The target is a phage head closure protein from Prevotellamassilia timonensis. Its site is a patch of strands bordered by loops and the N-terminus, mixing basic side chains with hydrophobic ones.

Target sequence: MRAGPMTIKLKLMQPVTTTNRYGEAHTSYKHVRTIWAEQVKMSGSRQEQVAEHFASYAALFRIRSAHPVREHWQVEQLGGYLYNVEAVEPNTRRGLLTLICSRANP

Starting antibody Fv: VH: QVQLQQWGAGLLKPSETLSLTCGVYGESFSGYLWSWVRQPPGKRLEWIGEIDYDGVTDYHPSLKSRVTISLDMSKNQFSLNLTSVTAADTAVYFCARELPEFEGIFDPWGQGTLVTVSS VL: DIQMTQSPSFVSASVGDRVTITCRASQGIYNVLAWYQQKPGKAPKLVIYAASKLLSGVPSRFSGSGSGTEFTLTISSLQPEDFATYYCQHAFSPLSFGQGTKLEIK

Binder residues are marked heavy or light, and all others belong to the target. Numbering runs sequentially along each chain, not by an antibody scheme. Every structure and outcome here is a computed view of the interface, not a laboratory measurement.

The starting design is the first lead. Heavy Leu33 rests against target Arg64, while heavy Glu50 grazes Trp36 and Arg64. Would a candidate with heavy Leu33Asp and heavy Glu50Gln bind less well?

Yes, it is predicted to bind far less well, and no reliable pose emerges. An acid beside an arginine sounds attractive, but it may not repay the loss of leucine's packing. Either substitution could be responsible.

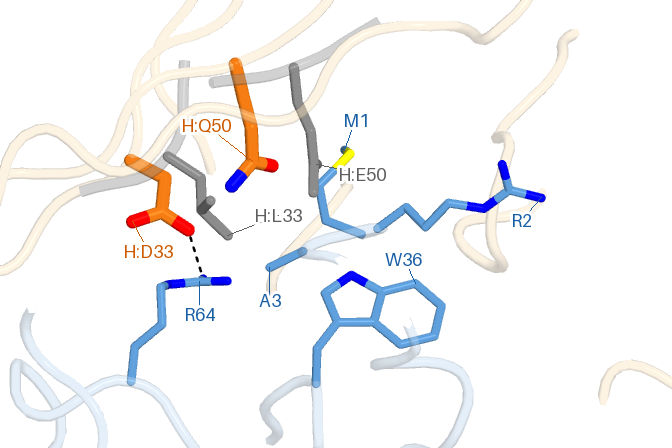
Heavy Leu33Asp and heavy Glu50Gln, with old side chains gray, new ones orange, and target residues, including Arg2, Trp36 and Arg64, blue. Throughout, dashed lines are the polar contacts of just the one model drawn; the text counts only contacts that most of the models share.

In CDR-H3, heavy Phe102 lies against target Thr34, and heavy Gly104 brushes Lys9 and Trp36. Do heavy Phe102Trp and heavy Gly104Phe improve, impair or maintain binding?

They are expected to impair it severely. The antibody has no dependable placement, perhaps because the loop lacks room for the added bulk at one or both positions.

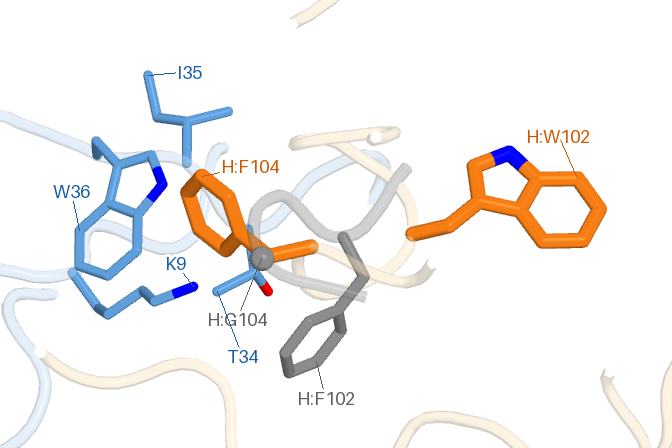
Heavy Phe102Trp and heavy Gly104Phe, overlaid on the lead's pose, with target Lys9, Thr34 and Trp36.

Heavy Asp58 in CDR-H2 has no lasting target contact. Heavy Glu103 in CDR-H3 hydrogen-bonds to Lys9 and Thr34 through its backbone, and to His67 and the Trp36 backbone through its side chain, while nestling against Ile35 and Trp36. Is binding tighter or looser with heavy Asp58Phe and heavy Glu103Gly?

Much looser, the prediction says, with no settled pose. Removing the well-connected glutamate side chain is the likelier cause, though the pair cannot establish that.

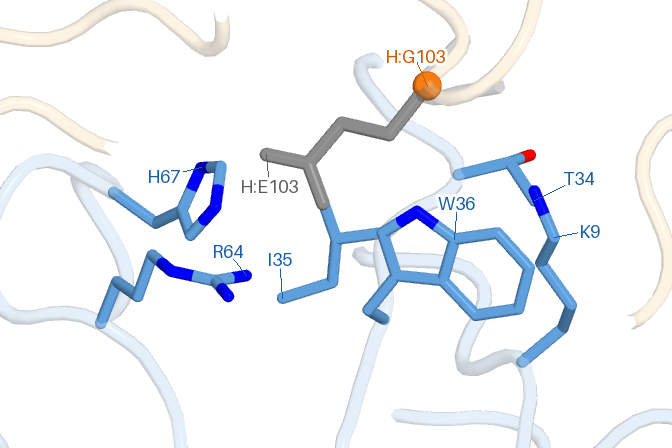
Heavy Glu103Gly, overlaid on the lead's pose, with target Thr34, Trp36 and His67.

Heavy Asp52 in CDR-H2 packs against target Arg64 and forms a salt bridge with it, and heavy Phe102 meets Thr34. Which way does affinity move with heavy Asp52His and heavy Phe102Tyr?

Predicted affinity moves sharply downward, and the binding mode is uncertain. Histidine probably forfeits the charge pairing, although the tyrosine may contribute too.

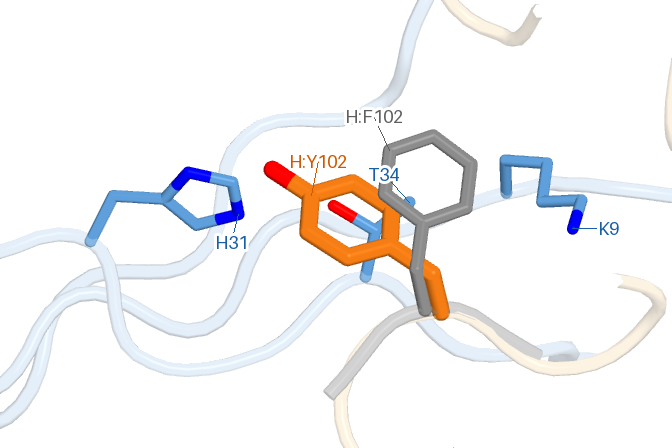
Heavy Phe102Tyr, overlaid on the lead's pose, with target Lys9, His31 and Thr34.

Heavy Val56 in CDR-H2 skims target Arg93, and heavy Pro100 in CDR-H3 just reaches Arg33. Would heavy Val56Gln with heavy Pro100Glu bind less well than the current lead?

No, it is predicted to bind better, and both substitutions are carried forward. Heavy Glu100 lies along Arg33 in a salt bridge, whereas heavy Gln56 only grazes Arg94. Heavy Glu103 adds a salt bridge to Arg64 and packing against His67, and the heavy Gly31 backbone hydrogen-bonds to Arg64. Pairing Arg33 with an acid plausibly explains the gain, but neither substitution is tested alone.

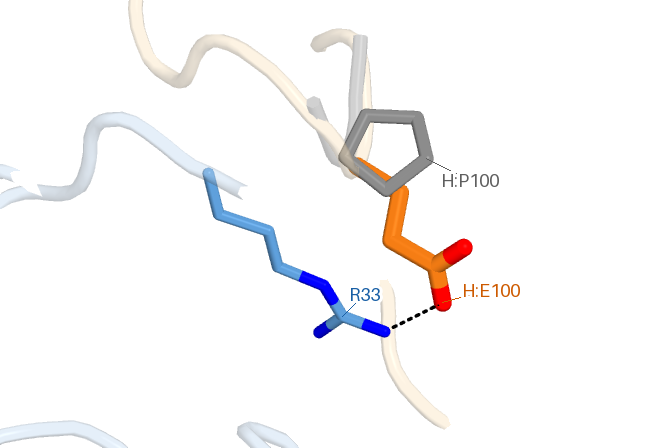
Heavy Pro100Glu beside target Arg33.

Heavy Leu33 in CDR-H1 leans on target Arg64. Does heavy Leu33Arg help, harm or preserve binding?

It is expected to do great harm, leaving no trustworthy pose. A long cation replaces a compact hydrophobic surface and would probably repel Arg64.

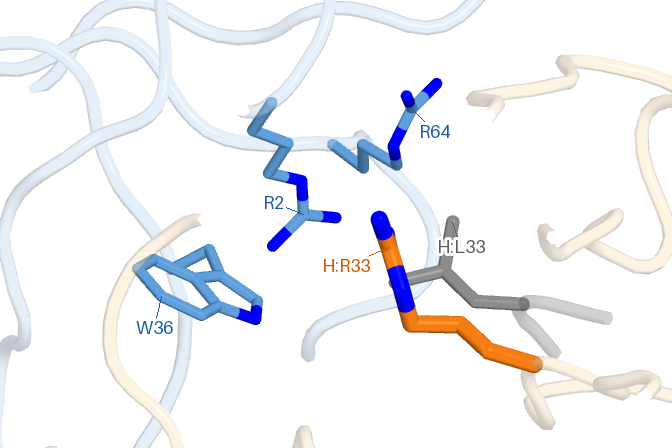
Heavy Leu33Arg with target Arg2, Trp36 and Arg64.

Heavy Asp54 in CDR-H2 lightly touches target Ser65, Arg94 and Gly95, and the backbone of light Ala91 in CDR-L3 hydrogen-bonds to Lys9. Do heavy Asp54Ser and light Ala91Ser tighten or loosen binding?

Neither: modelled binding is about the same, so the lead stands. Light Ser91 keeps the backbone bond and adds a side-chain bond to Lys9, while heavy Ser54 remains peripheral. However, heavy Gly31 loses its bond to Arg64 and light Phe92 its packing against Lys9, so gains and losses may cancel.

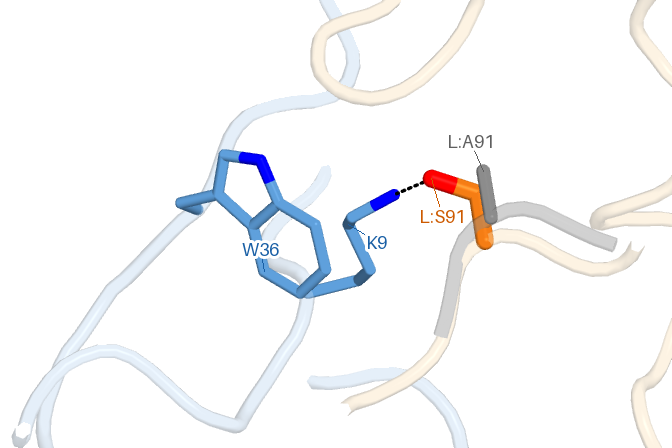
Light Ala91Ser with target Lys9 and Trp36.

Heavy Glu103 now engages target Lys9, Thr34, Ile35, Trp36, Arg64 and His67. Where does affinity go with heavy Glu103Ser?

Computed affinity falls steeply, and no clear pose remains. Serine could offer the same backbone bonds, so the loss suggests that glutamate's reach and charge matter.

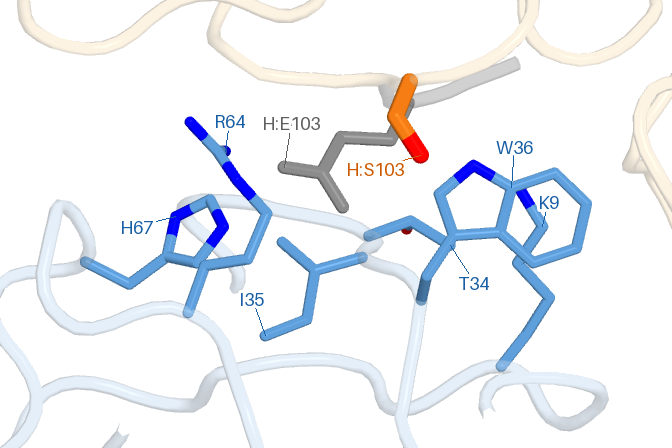
Heavy Glu103Ser, overlaid on the lead's pose, with target Trp36, Arg64 and His67.

Heavy Phe102 still sits against target Thr34. Would heavy Phe102Tyr, made alone, bind less well than the current lead?

Yes, less well by prediction. The tyrosine keeps the Thr34 contact, but neighboring heavy Glu103 stops packing against His67. The added hydroxyl may shift the loop enough to disturb that fit.

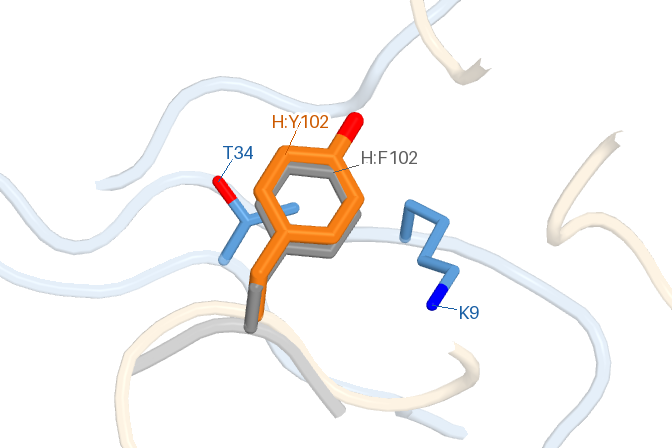
Heavy Phe102Tyr with target Lys9 and Thr34.

Light Phe92 in CDR-L3 presses against target Lys9. Does light Phe92Asp improve, impair or maintain binding?

It is predicted to impair it greatly, with no reliable placement. Aspartate could in principle pair with lysine's charged tip, but a ring that covers its hydrocarbon stem appears more useful here.

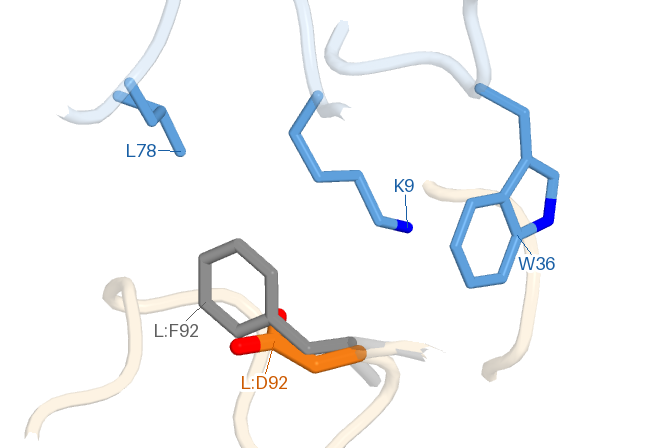
Light Phe92Asp, overlaid on the lead's pose, with target Lys9, Trp36 and Leu78.

Heavy Glu103 runs along the target strand from Thr34 to Trp36 and also reaches Lys9, Arg64 and His67. Does heavy Glu103Lys bind more tightly or more loosely?

Far more loosely, as computed, and without a convincing pose. Lysine is long, but it cannot accept glutamate's hydrogen bonds and probably repels Arg64. Together with the serine candidate, this points to a need for the carboxylate.

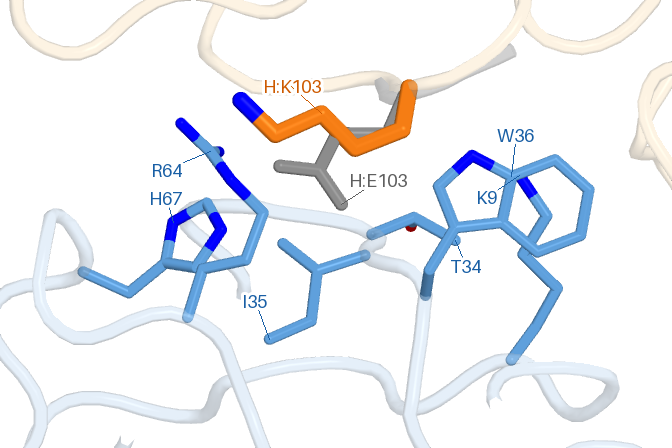
Heavy Glu103Lys, overlaid on the lead's pose, with target Trp36, Arg64 and His67.

Light Ser93 in CDR-L3 is tucked against target Thr7 and Trp36. Which way does light Ser93Ile move affinity?

Strongly downward in the prediction, with the pose unresolved. Branching close to the backbone may suit this loop poorly, but the contacts do not reveal the cause.

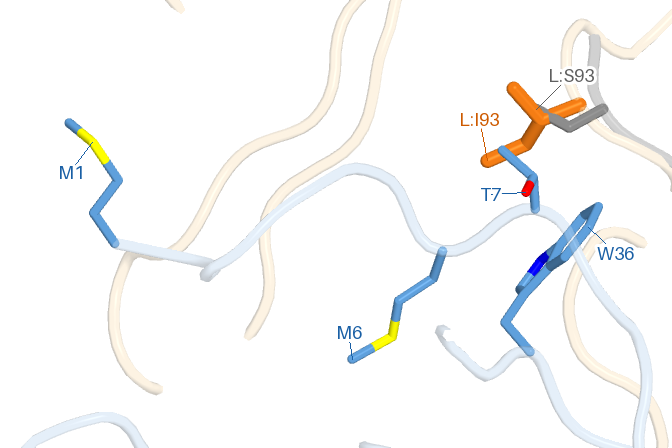
Light Ser93Ile with target Met6, Thr7 and Trp36.

Light Ala91 holds target Lys9 through a backbone hydrogen bond. Would light Ala91Pro weaken binding?

Yes, it is expected to weaken it greatly, and no firm pose is found. Since alanine and serine both support that bond, proline's ring may force an unsuitable backbone shape.

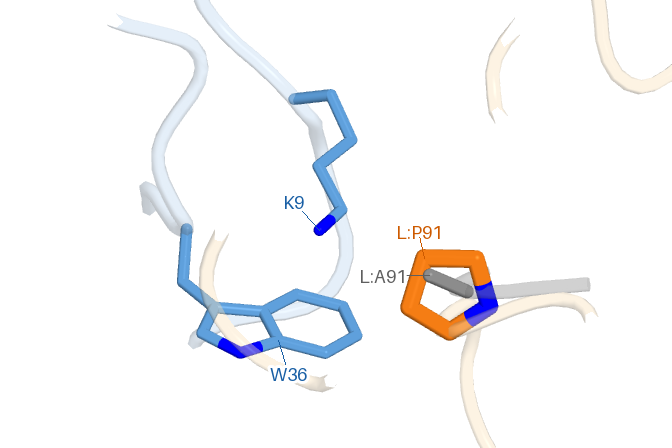
Light Ala91Pro, overlaid on the lead's pose, with target Lys9 and Trp36.

Heavy Asp58 has no consistent partner on the target. Does heavy Asp58Ala help, harm or preserve binding?

It is predicted to help, and this candidate becomes the current lead. Heavy Ala58 brushes Arg2 and Gly4, while heavy Gln56 gains packing against Leu96 and light Phe92 against Leu78. A small, neutral side chain may let the target's N-terminus settle closer, though its own faint contacts explain little.

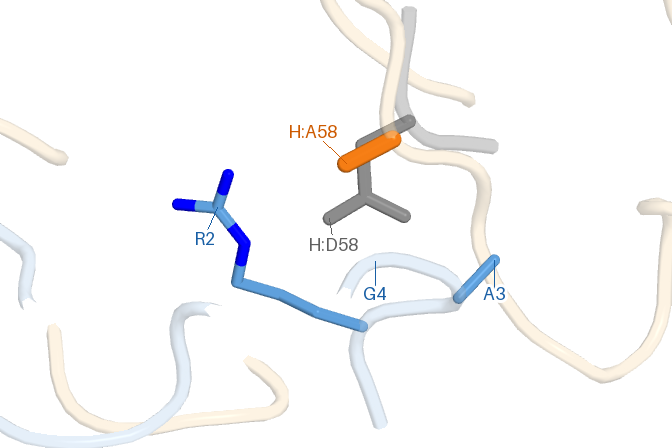
Heavy Asp58Ala with target Arg2, Ala3 and Gly4.

Light Val32 in CDR-L1 grazes target Leu78, and light Pro94 in CDR-L3 rests on Met1. Is binding tighter or looser with light Val32Ala and light Pro94Leu?

Tighter, as modelled, and both substitutions join the lead. Light Leu94 packs against Arg2 and light Leu95 against Trp36, while light Ala32 still only grazes Leu78. Heavy Gln56 gives up its packing with Leu96, light Phe92 its packing with Lys9, and light Tyr30 a hydrogen bond to the Gly79 backbone. Replacing proline may let CDR-L3 seat itself better, but the two effects cannot be separated.

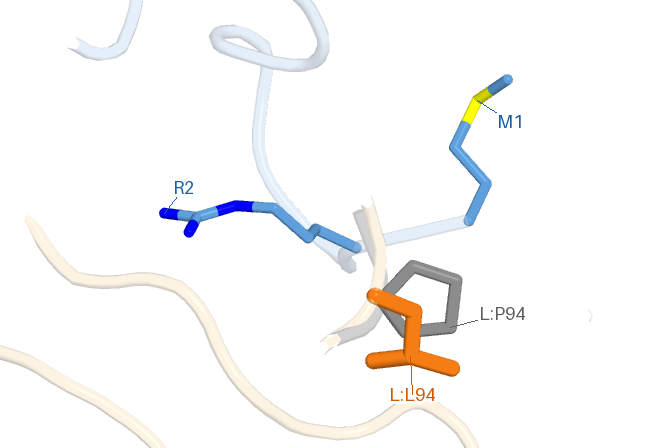
Light Pro94Leu with target Met1 and Arg2.

Heavy Tyr32 in CDR-H1 makes glancing contact with target Arg64, as heavy Gly104 does with Trp36. Where does affinity go with heavy Tyr32Arg and heavy Gly104Pro?

Predicted affinity drops a long way, with no dependable pose. The arginine may repel Arg64, the proline may distort CDR-H3, or both.

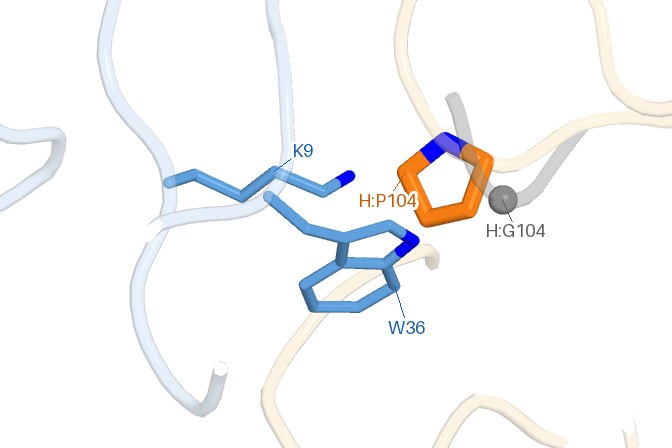
Heavy Gly104Pro, overlaid on the lead's pose, with target Lys9 and Trp36.

Heavy Leu33 supports target Arg64, and light Tyr30 in CDR-L1 covers Leu78 and Gly79. Would heavy Leu33Ser with light Tyr30Trp bind less well than the current lead?

Yes, it is predicted to bind much less well. Heavy Ser33 scarcely reaches Arg64, light Trp30 covers only Gly79, and heavy Glu98 loses a hydrogen bond to Trp36. Heavy Glu50 and heavy Asp52 gain salt bridges to Arg64, and heavy Tyr53 a hydrogen bond to the Ala66 backbone, but these apparently cannot replace what is lost. Either substitution may carry the cost.

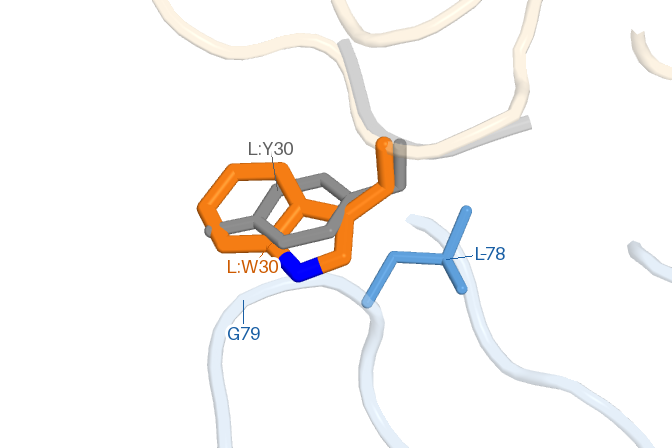
Light Tyr30Trp with target Leu78 and Gly79.

Light Ser93 now only skims target Arg2 and Trp36. Does light Ser93Trp improve, impair or maintain binding?

It is expected roughly to maintain it, so the lead is unchanged. The tryptophan lies against Pro5 and Thr7, and heavy Asp52 regains its salt bridge to Arg64. In exchange, heavy Glu50 loses a salt bridge to Arg2, and heavy Tyr59 and heavy Lys64 lose their contacts with Ala3. This looks like an even trade. It also suggests that size alone does not explain the isoleucine result, although that arose in an earlier lead.

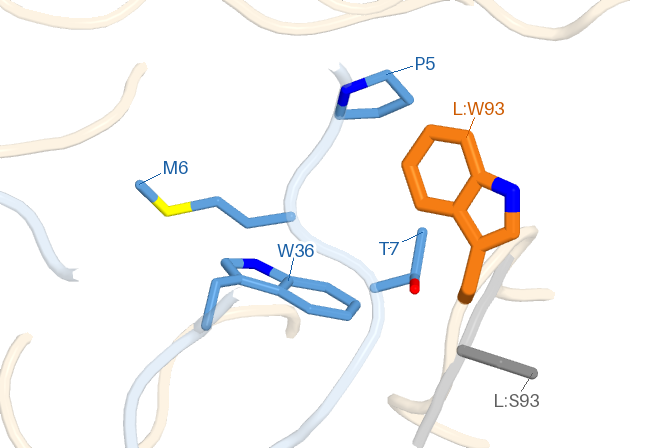
Light Ser93Trp with target Pro5, Thr7 and Trp36.

The best design overall carries heavy Val56Gln, heavy Asp58Ala, heavy Pro100Glu, light Val32Ala and light Pro94Leu. It is predicted to bind far better than the start, with a confidently modelled interface.

Final sequence: VH: QVQLQQWGAGLLKPSETLSLTCGVYGESFSGYLWSWVRQPPGKRLEWIGEIDYDGQTAYHPSLKSRVTISLDMSKNQFSLNLTSVTAADTAVYFCARELEEFEGIFDPWGQGTLVTVSS VL: DIQMTQSPSFVSASVGDRVTITCRASQGIYNALAWYQQKPGKAPKLVIYAASKLLSGVPSRFSGSGSGTEFTLTISSLQPEDFATYYCQHAFSLLSFGQGTKLEIK

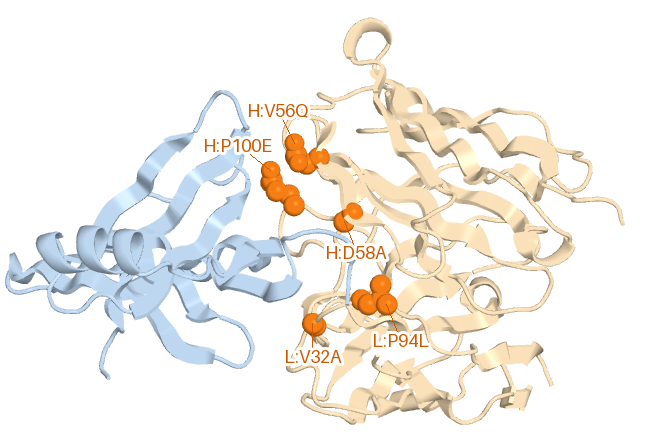
The whole final complex, with the target pale blue, the binder pale orange, and side chains that differ from the start as orange spheres.

The predictions favor an acidic CDR-H3 laid along the target strand from Arg33 to Trp36. Heavy Glu103 is central, pairing with Arg64 and hydrogen-bonding to His67 and the Trp36 backbone. Its own backbone and that of heavy Glu101 bond to Thr34, while heavy Glu100 pairs with Arg33 and heavy Glu98 bonds to Trp36.

Around this core they favor hydrophobic and aromatic packing: heavy Leu33 against Arg64, heavy Phe102 against Thr34, light Tyr30 and light Phe92 against Leu78, and light Leu95 against Trp36. Near the target's N-terminus, small, neutral heavy Ala58 is preferred to aspartate. There, heavy Glu50 and light Leu94 meet Arg2, and the heavy Tyr59 backbone and framework heavy Lys64 meet Ala3.

The predictions argue against shortening heavy Glu103 or reversing its charge, adding a hydroxyl to heavy Phe102, and placing proline at light 91 or isoleucine at light 93. Keeping heavy Asp52 and heavy Gly104 is prudent, though that evidence comes only from paired substitutions. Acids appear useful where they can reach a basic partner, but not at the expense of a hydrophobic side chain already resting against it.